Mutating a nanobody against an Abyssibacter RNase NYN domain-containing protein

The starting design was a 114-residue nanobody, modelled with all three of its CDR loops against its target, an RNase NYN domain-containing protein from Abyssibacter.

Target sequence: MATGPAPVLLVDALNVAYWCGAPPTLRLPLGLAIGLLGQGSCVGLIFDASAGYQLPASEHTVFTQLLQSPTLALQVPSGHSADRELLTQAKAMKAAVISRDRFRQHRRKFRSIVGSPTRSLSGGVMGDQIHVPQLGLSCPLPADIEQAWAAWRALGAKLEQQGALDSRGADPA

Starting nanobody: QVQLVESGGGLVQAGGSLRLSCAASGSDFSRYTIGWYRQAPGKQRELVAAIYWIGLREYADSVKGRFTLSRDNAKNTVYLQMNSLKPEDTAVYYCNVVSDNDYWGQGTQVTVSS

Computed backbone of the complex, before any changes:
Amino acid sequence: MATGPAPVLLVDALNVAYWCGAPPTLRLPLGLAIGLLGQGSCVGLIFDASAGYQLPASEHTVFTQLLQSPTLALQVPSGHSADRELLTQAKAMKAAVISRDRFRQHRRKFRSIVGSPTRSLSGGVMGDQIHVPQLGLSCPLPADIEQAWAAWRALGAKLEQQGALDSRGADPA
Amino acid sequence: QVQLVESGGGLVQAGGSLRLSCAASGSDFSRYTIGWYRQAPGKQRELVAAIYWIGLREYADSVKGRFTLSRDNAKNTVYLQMNSLKPEDTAVYYCNVVSDNDYWGQGTQVTVSS
């Protein structure tokens, strides 16, 4: 990848929410997004239609607020595949994806992403840290949803800056 | 379903300008990736410009510096400002919601005369 604008990362958010097992937690995709923004990346979160039902009840208010906030989180409509939406958006904006899913059923349509060590990234949690080794990322897993939300809100200026960034758009004539 | 309506096409002399609009009905447009495509007779449809839902913009090399995307969320509309138009910009222009389940407008004709 040429030097230039910040990398764009799209997060398979409900998949990441399960990185510590069931039940899933919104702390994980939020903590990851905070860490990615801290590295200077542009970040998008894509949630399955079912995410609101699978997340713990204690996290529902924050989830609703996240979806109503700036355009960094997208929930696919019921009956639509989050995997296909994630890969479609990543292909269109030349982004990498973060998920433990290998997306093997999508290999033919999304060959530039599926199986790519630079565009199909994975990670996990070790202790209280979220890791994405291919990005050199190690960032805190927030201790609870209120801490996750407070940290997310504190990044308001960065969220607004990301909303104004152009993909590869630093080359004006 | 989202319905997309393009407008703003027409006949213009080379060097002139047009502004295309893509309006969506019934949905919050700010959460969608919107692409403008064009298709000249006998040619394949090509991407002209895109505004991604996270706010990033992309332009085809042939239009960089001449075309500008903007989004007006209050009006649920994306605009393509086309300046310094050339005869080779003549095409039907389509807006599209870039998604697993694409939505396309009906198209608007742009004709640039020499």

Every structure here was predicted, and every binding outcome was computed from those models rather than measured. Residues are numbered sequentially along each chain, not by an antibody scheme.

In CDR2, W53 lay against target G44, I46, T71 through L74, and Q89, with which it also formed a hydrogen bond. Binder Y52 rested on target A92 and M93, and binder I54 also met M93. CDR3 made largely polar contacts: V98, S99, D100 and N101 engaged target Q89, E85, R84 and H80, respectively. In CDR1, R31 hydrogen-bonded to the backbone of target L67, and T33 to target Q89. Binder E58 formed a salt bridge with target K94.

Each trial mutated the best nanobody so far, called the template, and was compared with it.

1. R31->K was predicted to bind better. In CDR1, the arginine had hydrogen-bonded to the backbone of target L67, whereas lysine reached the backbones of S69 and A73 as well. Its compact ammonium group probably fitted among these carbonyls better than a flat guanidinium. Binder R57 also came to rest on target P172. K31 entered the template.

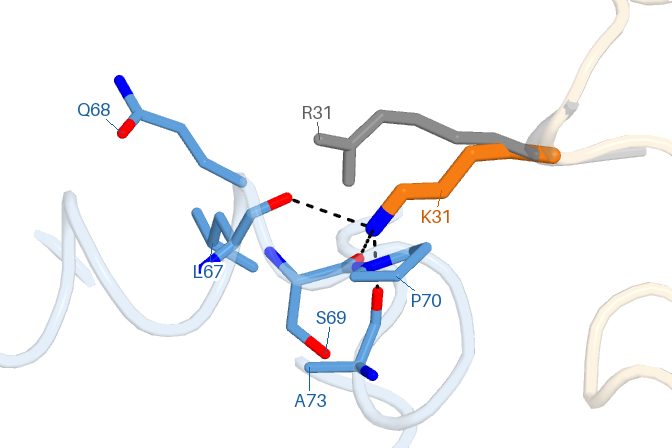
R31->K is shown with the old side chain in gray, the new one in orange, and target residues including L67, S69 and A73 in blue. The close-ups each come from a single predicted structure, whose polar contacts are dashed; the description keeps to bonds found in a majority of the models.

2. For I54->L, the predicted effect was strongly negative. The isoleucine in CDR2 had packed against target M93, and the mutant could not be placed reliably on the target. Because leucine has the same size and similar hydrophobicity, the position of the branch may have mattered, for either packing or loop shape. The template kept I54.

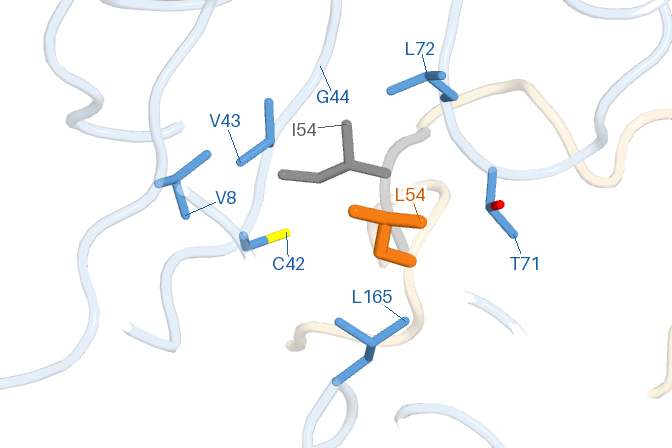
I54->L is shown with target residues including V8, C42, T71 and L72.

3. Y52->R, W53->F, V98->R and S99->T together were predicted to bind far worse. In the template, the aromatic pair covered target strand residues and the helix bearing A92 and M93, while V98 and S99 hydrogen-bonded to target Q89 and E85. No dependable binding mode emerged for the mutant, which was dropped. Reduced aromatic packing and added positive charge were plausible causes, but no single mutation could be blamed.

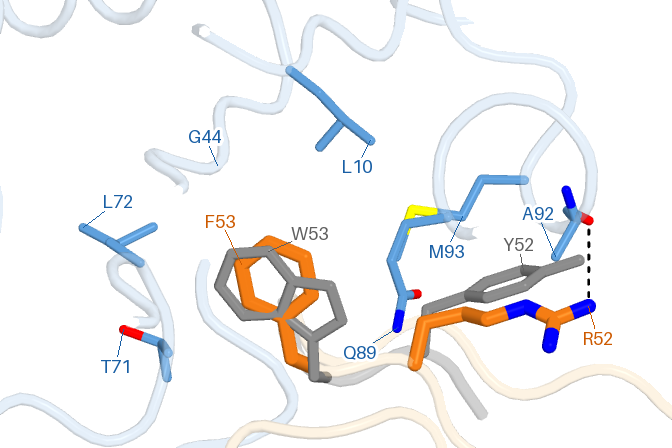
W53->F and Y52->R appear with target residues including G44, L72, Q89, A92 and M93.

4. Combining W53->D, R57->K, Y59->R and S99->N had a large negative predicted effect. Binder R57 had lain on target P172, Y59 had only grazed it, and S99 had bonded to target E85. The mutant's placement was uncertain. Putting a small, charged aspartate where tryptophan had covered a nonpolar surface was a likely cost, though the other mutations may have contributed. None was kept.

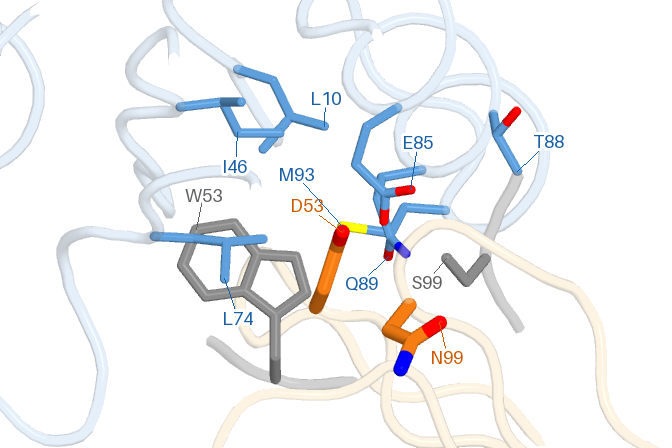
W53->D and S99->N are laid onto the template's pose, near target I46, L74, E85 and Q89.

5. R57->M left predicted binding about the same. The arginine's packing against target P172 gave way to a glancing contact between methionine and target S167. This suggested that neither the charge nor that contact near the target's C-terminus contributed much. The template retained R57.

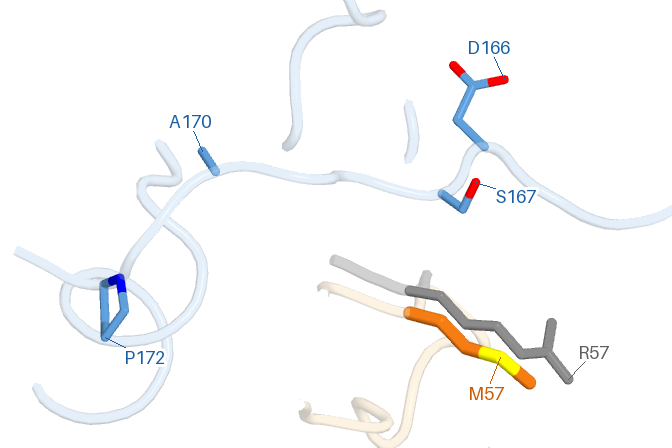
R57->M is shown beside target D166, S167, A170 and P172.

6. With V98->I, the predicted effect was positive. Both versions of this CDR3 residue hydrogen-bonded to target Q89 through the backbone, so that contact did not explain the gain. Elsewhere, binder L56 settled against target V8 and binder R57 left target P172, perhaps reflecting a small adjustment of the interface. I98 was carried forward.

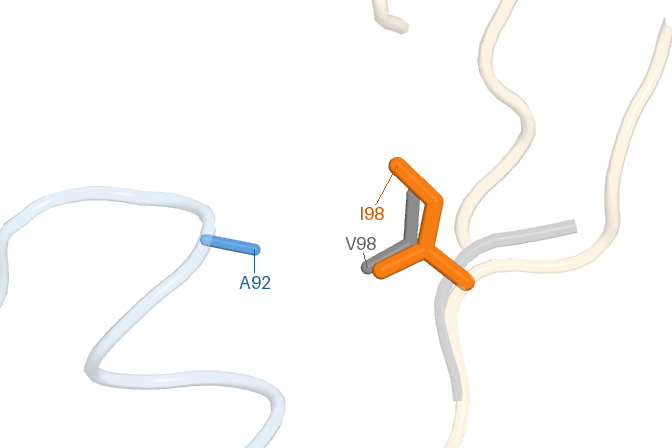
V98->I is shown next to target A92.

7. D28->G was predicted to be roughly neutral. Neither aspartate nor glycine at this CDR1 position made a lasting contact with the target, so there was apparently little to lose by removing the side chain. The template stayed unchanged.

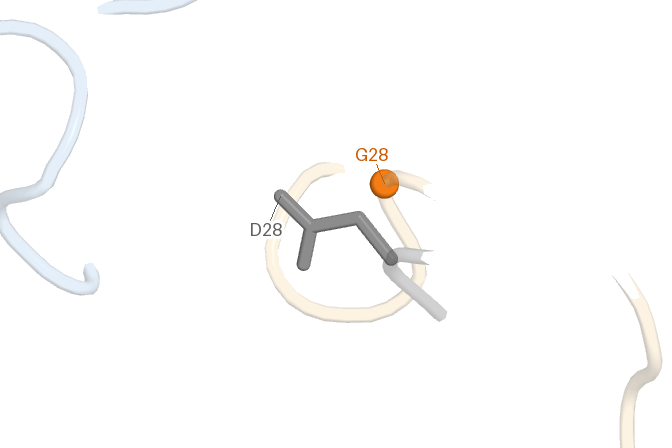
D28->G is shown with no target residue near enough to draw.

8. A variant carrying D28->G, E58->D, Y59->I and N101->R was predicted to bind better. In CDR3, R101 preserved the asparagine's hydrogen bond and packing with target H80 and added a bond to the backbone of target G79. The shorter D58 gave up the salt bridge to target K94 and only brushed target A92. Binder positions 28 and 59 had no persistent contact before or after. This trial could not assign the gain to any one mutation, and all four joined the template.

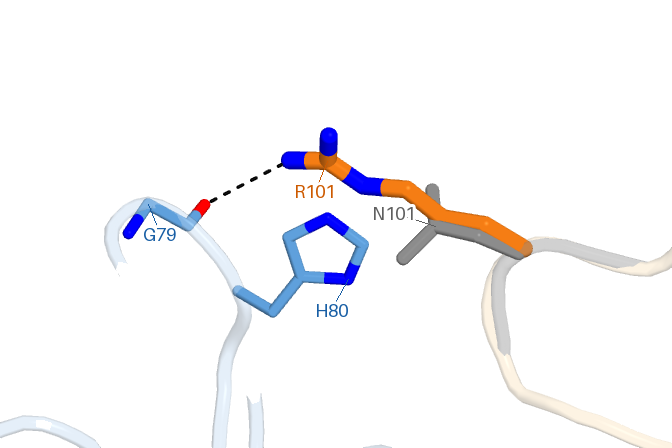
N101->R is shown with target G79 and H80.

9. The predicted effect of T33->K, I54->Y, R57->Y and R101->L was strongly negative. The original residues had contacted target Q89, M93, S167 and the G79–H80 loop, respectively, and the mutant had no convincing docked position. Larger side chains at binder positions 33 and 54 may have crowded the interface, although their effects were not separated from the others. The set was discarded.

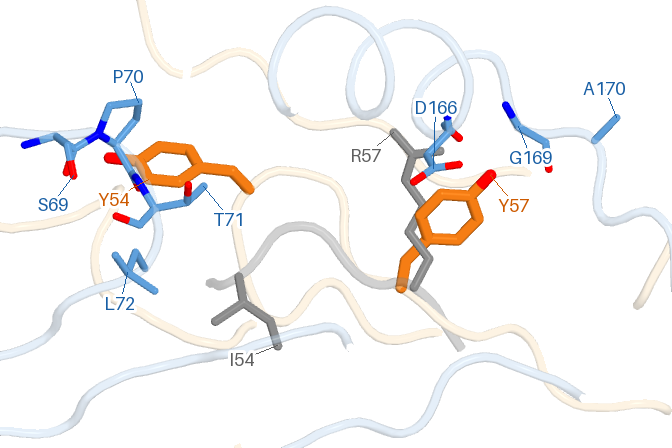
I54->Y and R57->Y are superimposed on the template's pose, near target residues including T71, L72 and D166.

10. With T33->E, W53->T, D58->R and R101->P, the nanobody was predicted to bind much worse. Binder T33 and W53 had both hydrogen-bonded to target Q89, and no trustworthy complex was obtained once the four residues were replaced. Threonine probably could not cover the surface that tryptophan had, and proline may have distorted CDR3 beside target H80. The causes remained entangled, and the template stood.

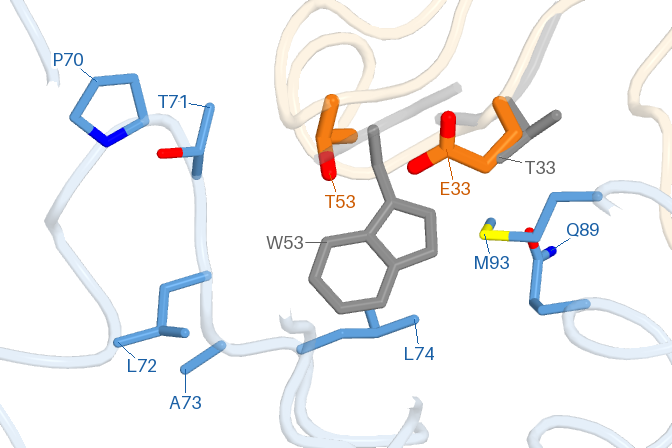
W53->T and T33->E are placed on the template's pose, with target residues including L72, L74, Q89 and M93.

11. D100->N had a strongly negative predicted effect. The aspartate in CDR3 had formed a salt bridge with target R84 and a backbone hydrogen bond to target E85. Asparagine still lay against R84 but made neither bond, and binder S99 also lost its bond to E85. Since the two side chains are nearly the same size, the negative charge was probably what mattered. D100 was retained.

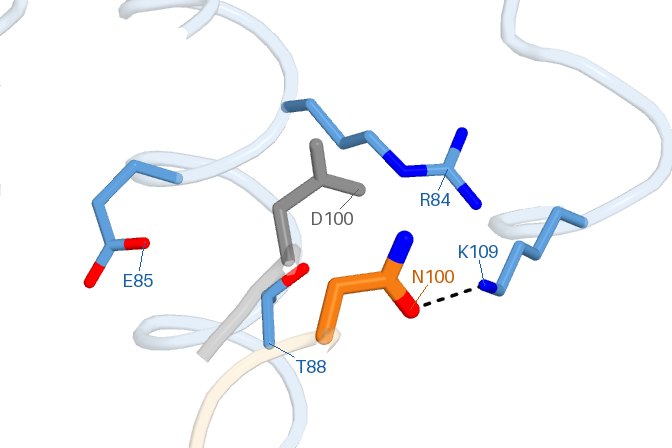
D100->N is shown among target R84, E85, T88 and K109.

12. D100->K was predicted to bind far worse. Lysine held no stable target contact, consistent with repulsion from target R84, the aspartate's former partner. The loss spread along CDR3, where I98, S99 and R101 gave up hydrogen bonds to target Q89, E85 and H80. New packing between binder I54 and target C42 did not compensate, and the mutation was dropped.

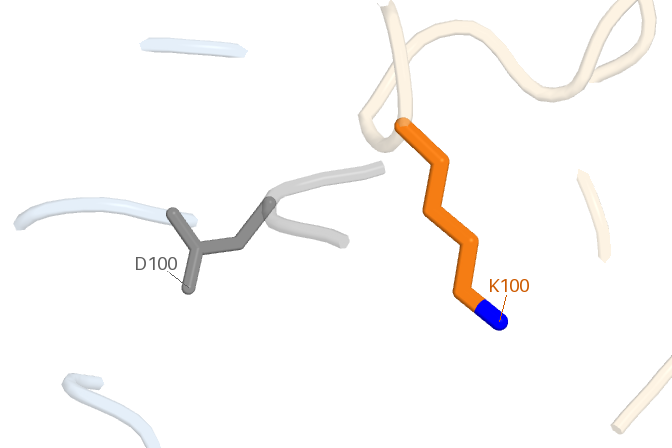
D100->K is shown with the old binder laid onto the new pose and no target residue close enough to draw.

13. For W53->K alone, the predicted effect was large and negative. Tryptophan had spanned target G44, I46, L72, A73 and L74 while hydrogen-bonding to Q89, and the lysine mutant could not be docked with any certainty. A flexible, charged chain was presumably a poor substitute for the broad indole ring. The template kept W53.

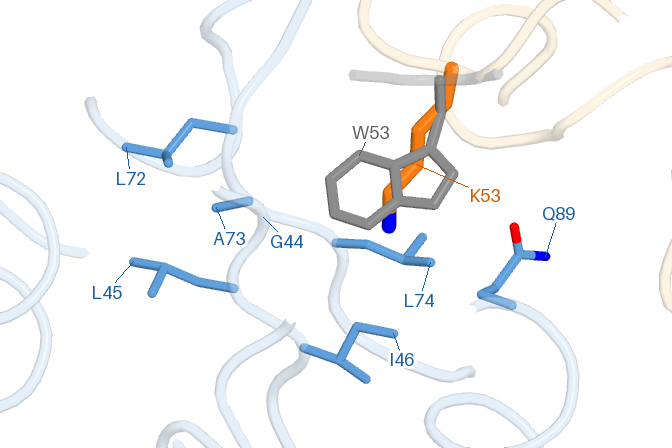
W53->K is overlaid on the template's pose, facing target residues including G44, I46, L72, L74 and Q89.

14. The Y52->L mutant was predicted to bind much worse. Leucine still touched target M93 but lost tyrosine's packing on target A92 and its hydrogen bond to that residue's backbone. Binder W53 also lost its bond to target Q89, and binder I54 its contact with M93, although binder I98 now met A92. Tyrosine therefore seemed to help seat its CDR2 neighbours, and it stayed in the template.

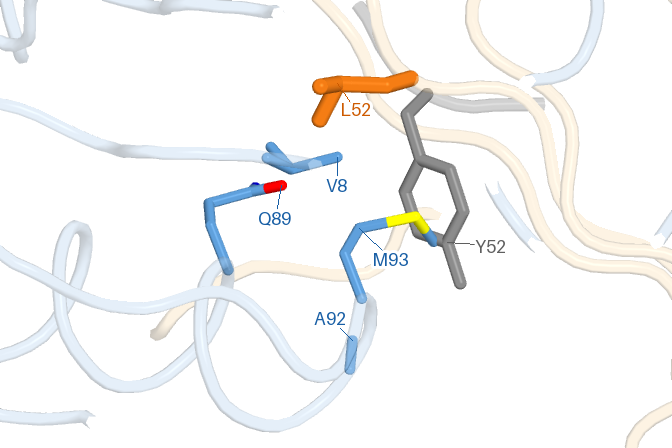
Y52->L is shown with target V8, Q89, A92 and M93.

15. S99->L produced a sharply negative predicted effect. Serine had hydrogen-bonded to target E85, whereas leucine merely skimmed E85 and Q89. Binder D100 lost its salt bridge and packing with target R84, and binder R101 its bond to target H80. New contacts from D100 to H80 and from binder R57 to target D166 did not offset this. A bulky side chain with no hydroxyl probably pushed CDR3 out of position. S99 remained.

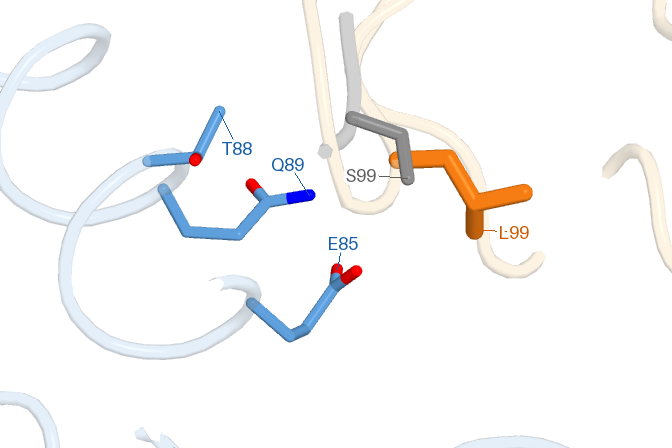
S99->L is shown against target E85, T88 and Q89.

16. R101->N, a return to the starting residue, made no appreciable difference to predicted binding. Asparagine kept the hydrogen bond and packing with target H80 but lacked the bond to target G79, which thus appeared dispensable. With D28->G also neutral alone, the gain in trial 8 may have come from E58->D, Y59->I or a combination of mutations, though the contacts did not show how. The template kept R101.

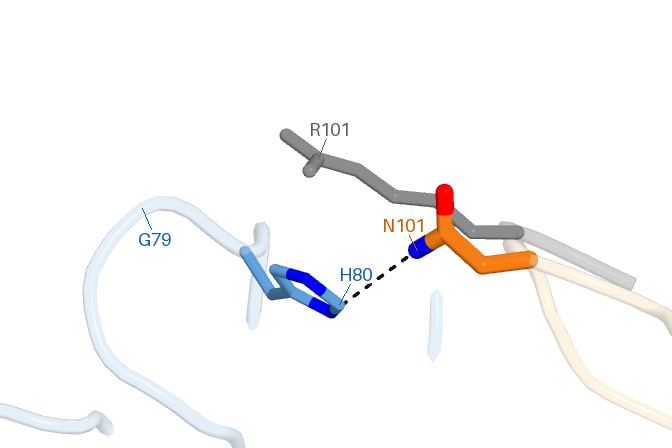
R101->N is shown beside target G79 and H80.

The best design overall was the template established in trial 8. It carried R31->K, V98->I, D28->G, E58->D, Y59->I and N101->R, and was predicted to bind far better than the starting nanobody, with a confidently modelled interface.

Final nanobody: QVQLVESGGGLVQAGGSLRLSCAASGSGFSKYTIGWYRQAPGKQRELVAAIYWIGLRDIADSVKGRFTLSRDNAKNTVYLQMNSLKPEDTAVYYCNVISDRDYWGQGTQVTVSS

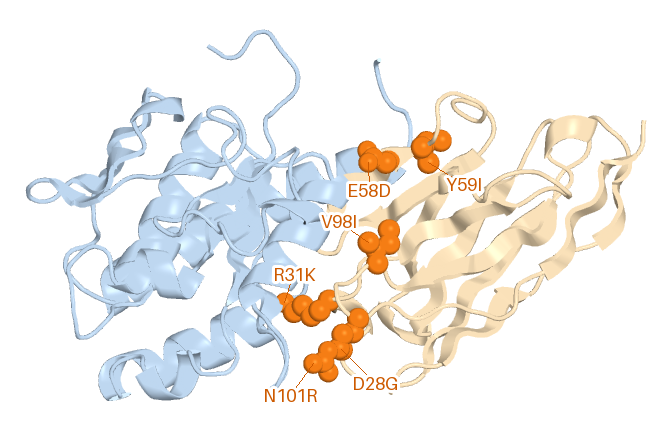
The whole final complex is shown with the target in pale blue, the binder in pale orange, and side chains that differ from the start as orange spheres.

Against this target, the predictions favored an aromatic and hydrophobic CDR2 paired with a polar CDR3. In CDR2, that meant W53 across the target's nonpolar strand surface, Y52 on target A92 and M93, and the branched I54 beside M93. In CDR3, it meant a small hydrogen-bond donor at 99 for target E85 and a negative charge at 100 for target R84. Two individual gains came from lysine at binder position 31, facing target backbone carbonyls, and isoleucine at 98. Binder T33 kept its bond to target Q89 but was never tested alone.

The models tolerated glycine at binder position 28, methionine at 57, and either asparagine or arginine at 101 against target H80. They disfavored every variant lacking W53, neutralizing or reversing the charge at 100, and leucine at 52, 54 or 99, even where that substitution looked conservative.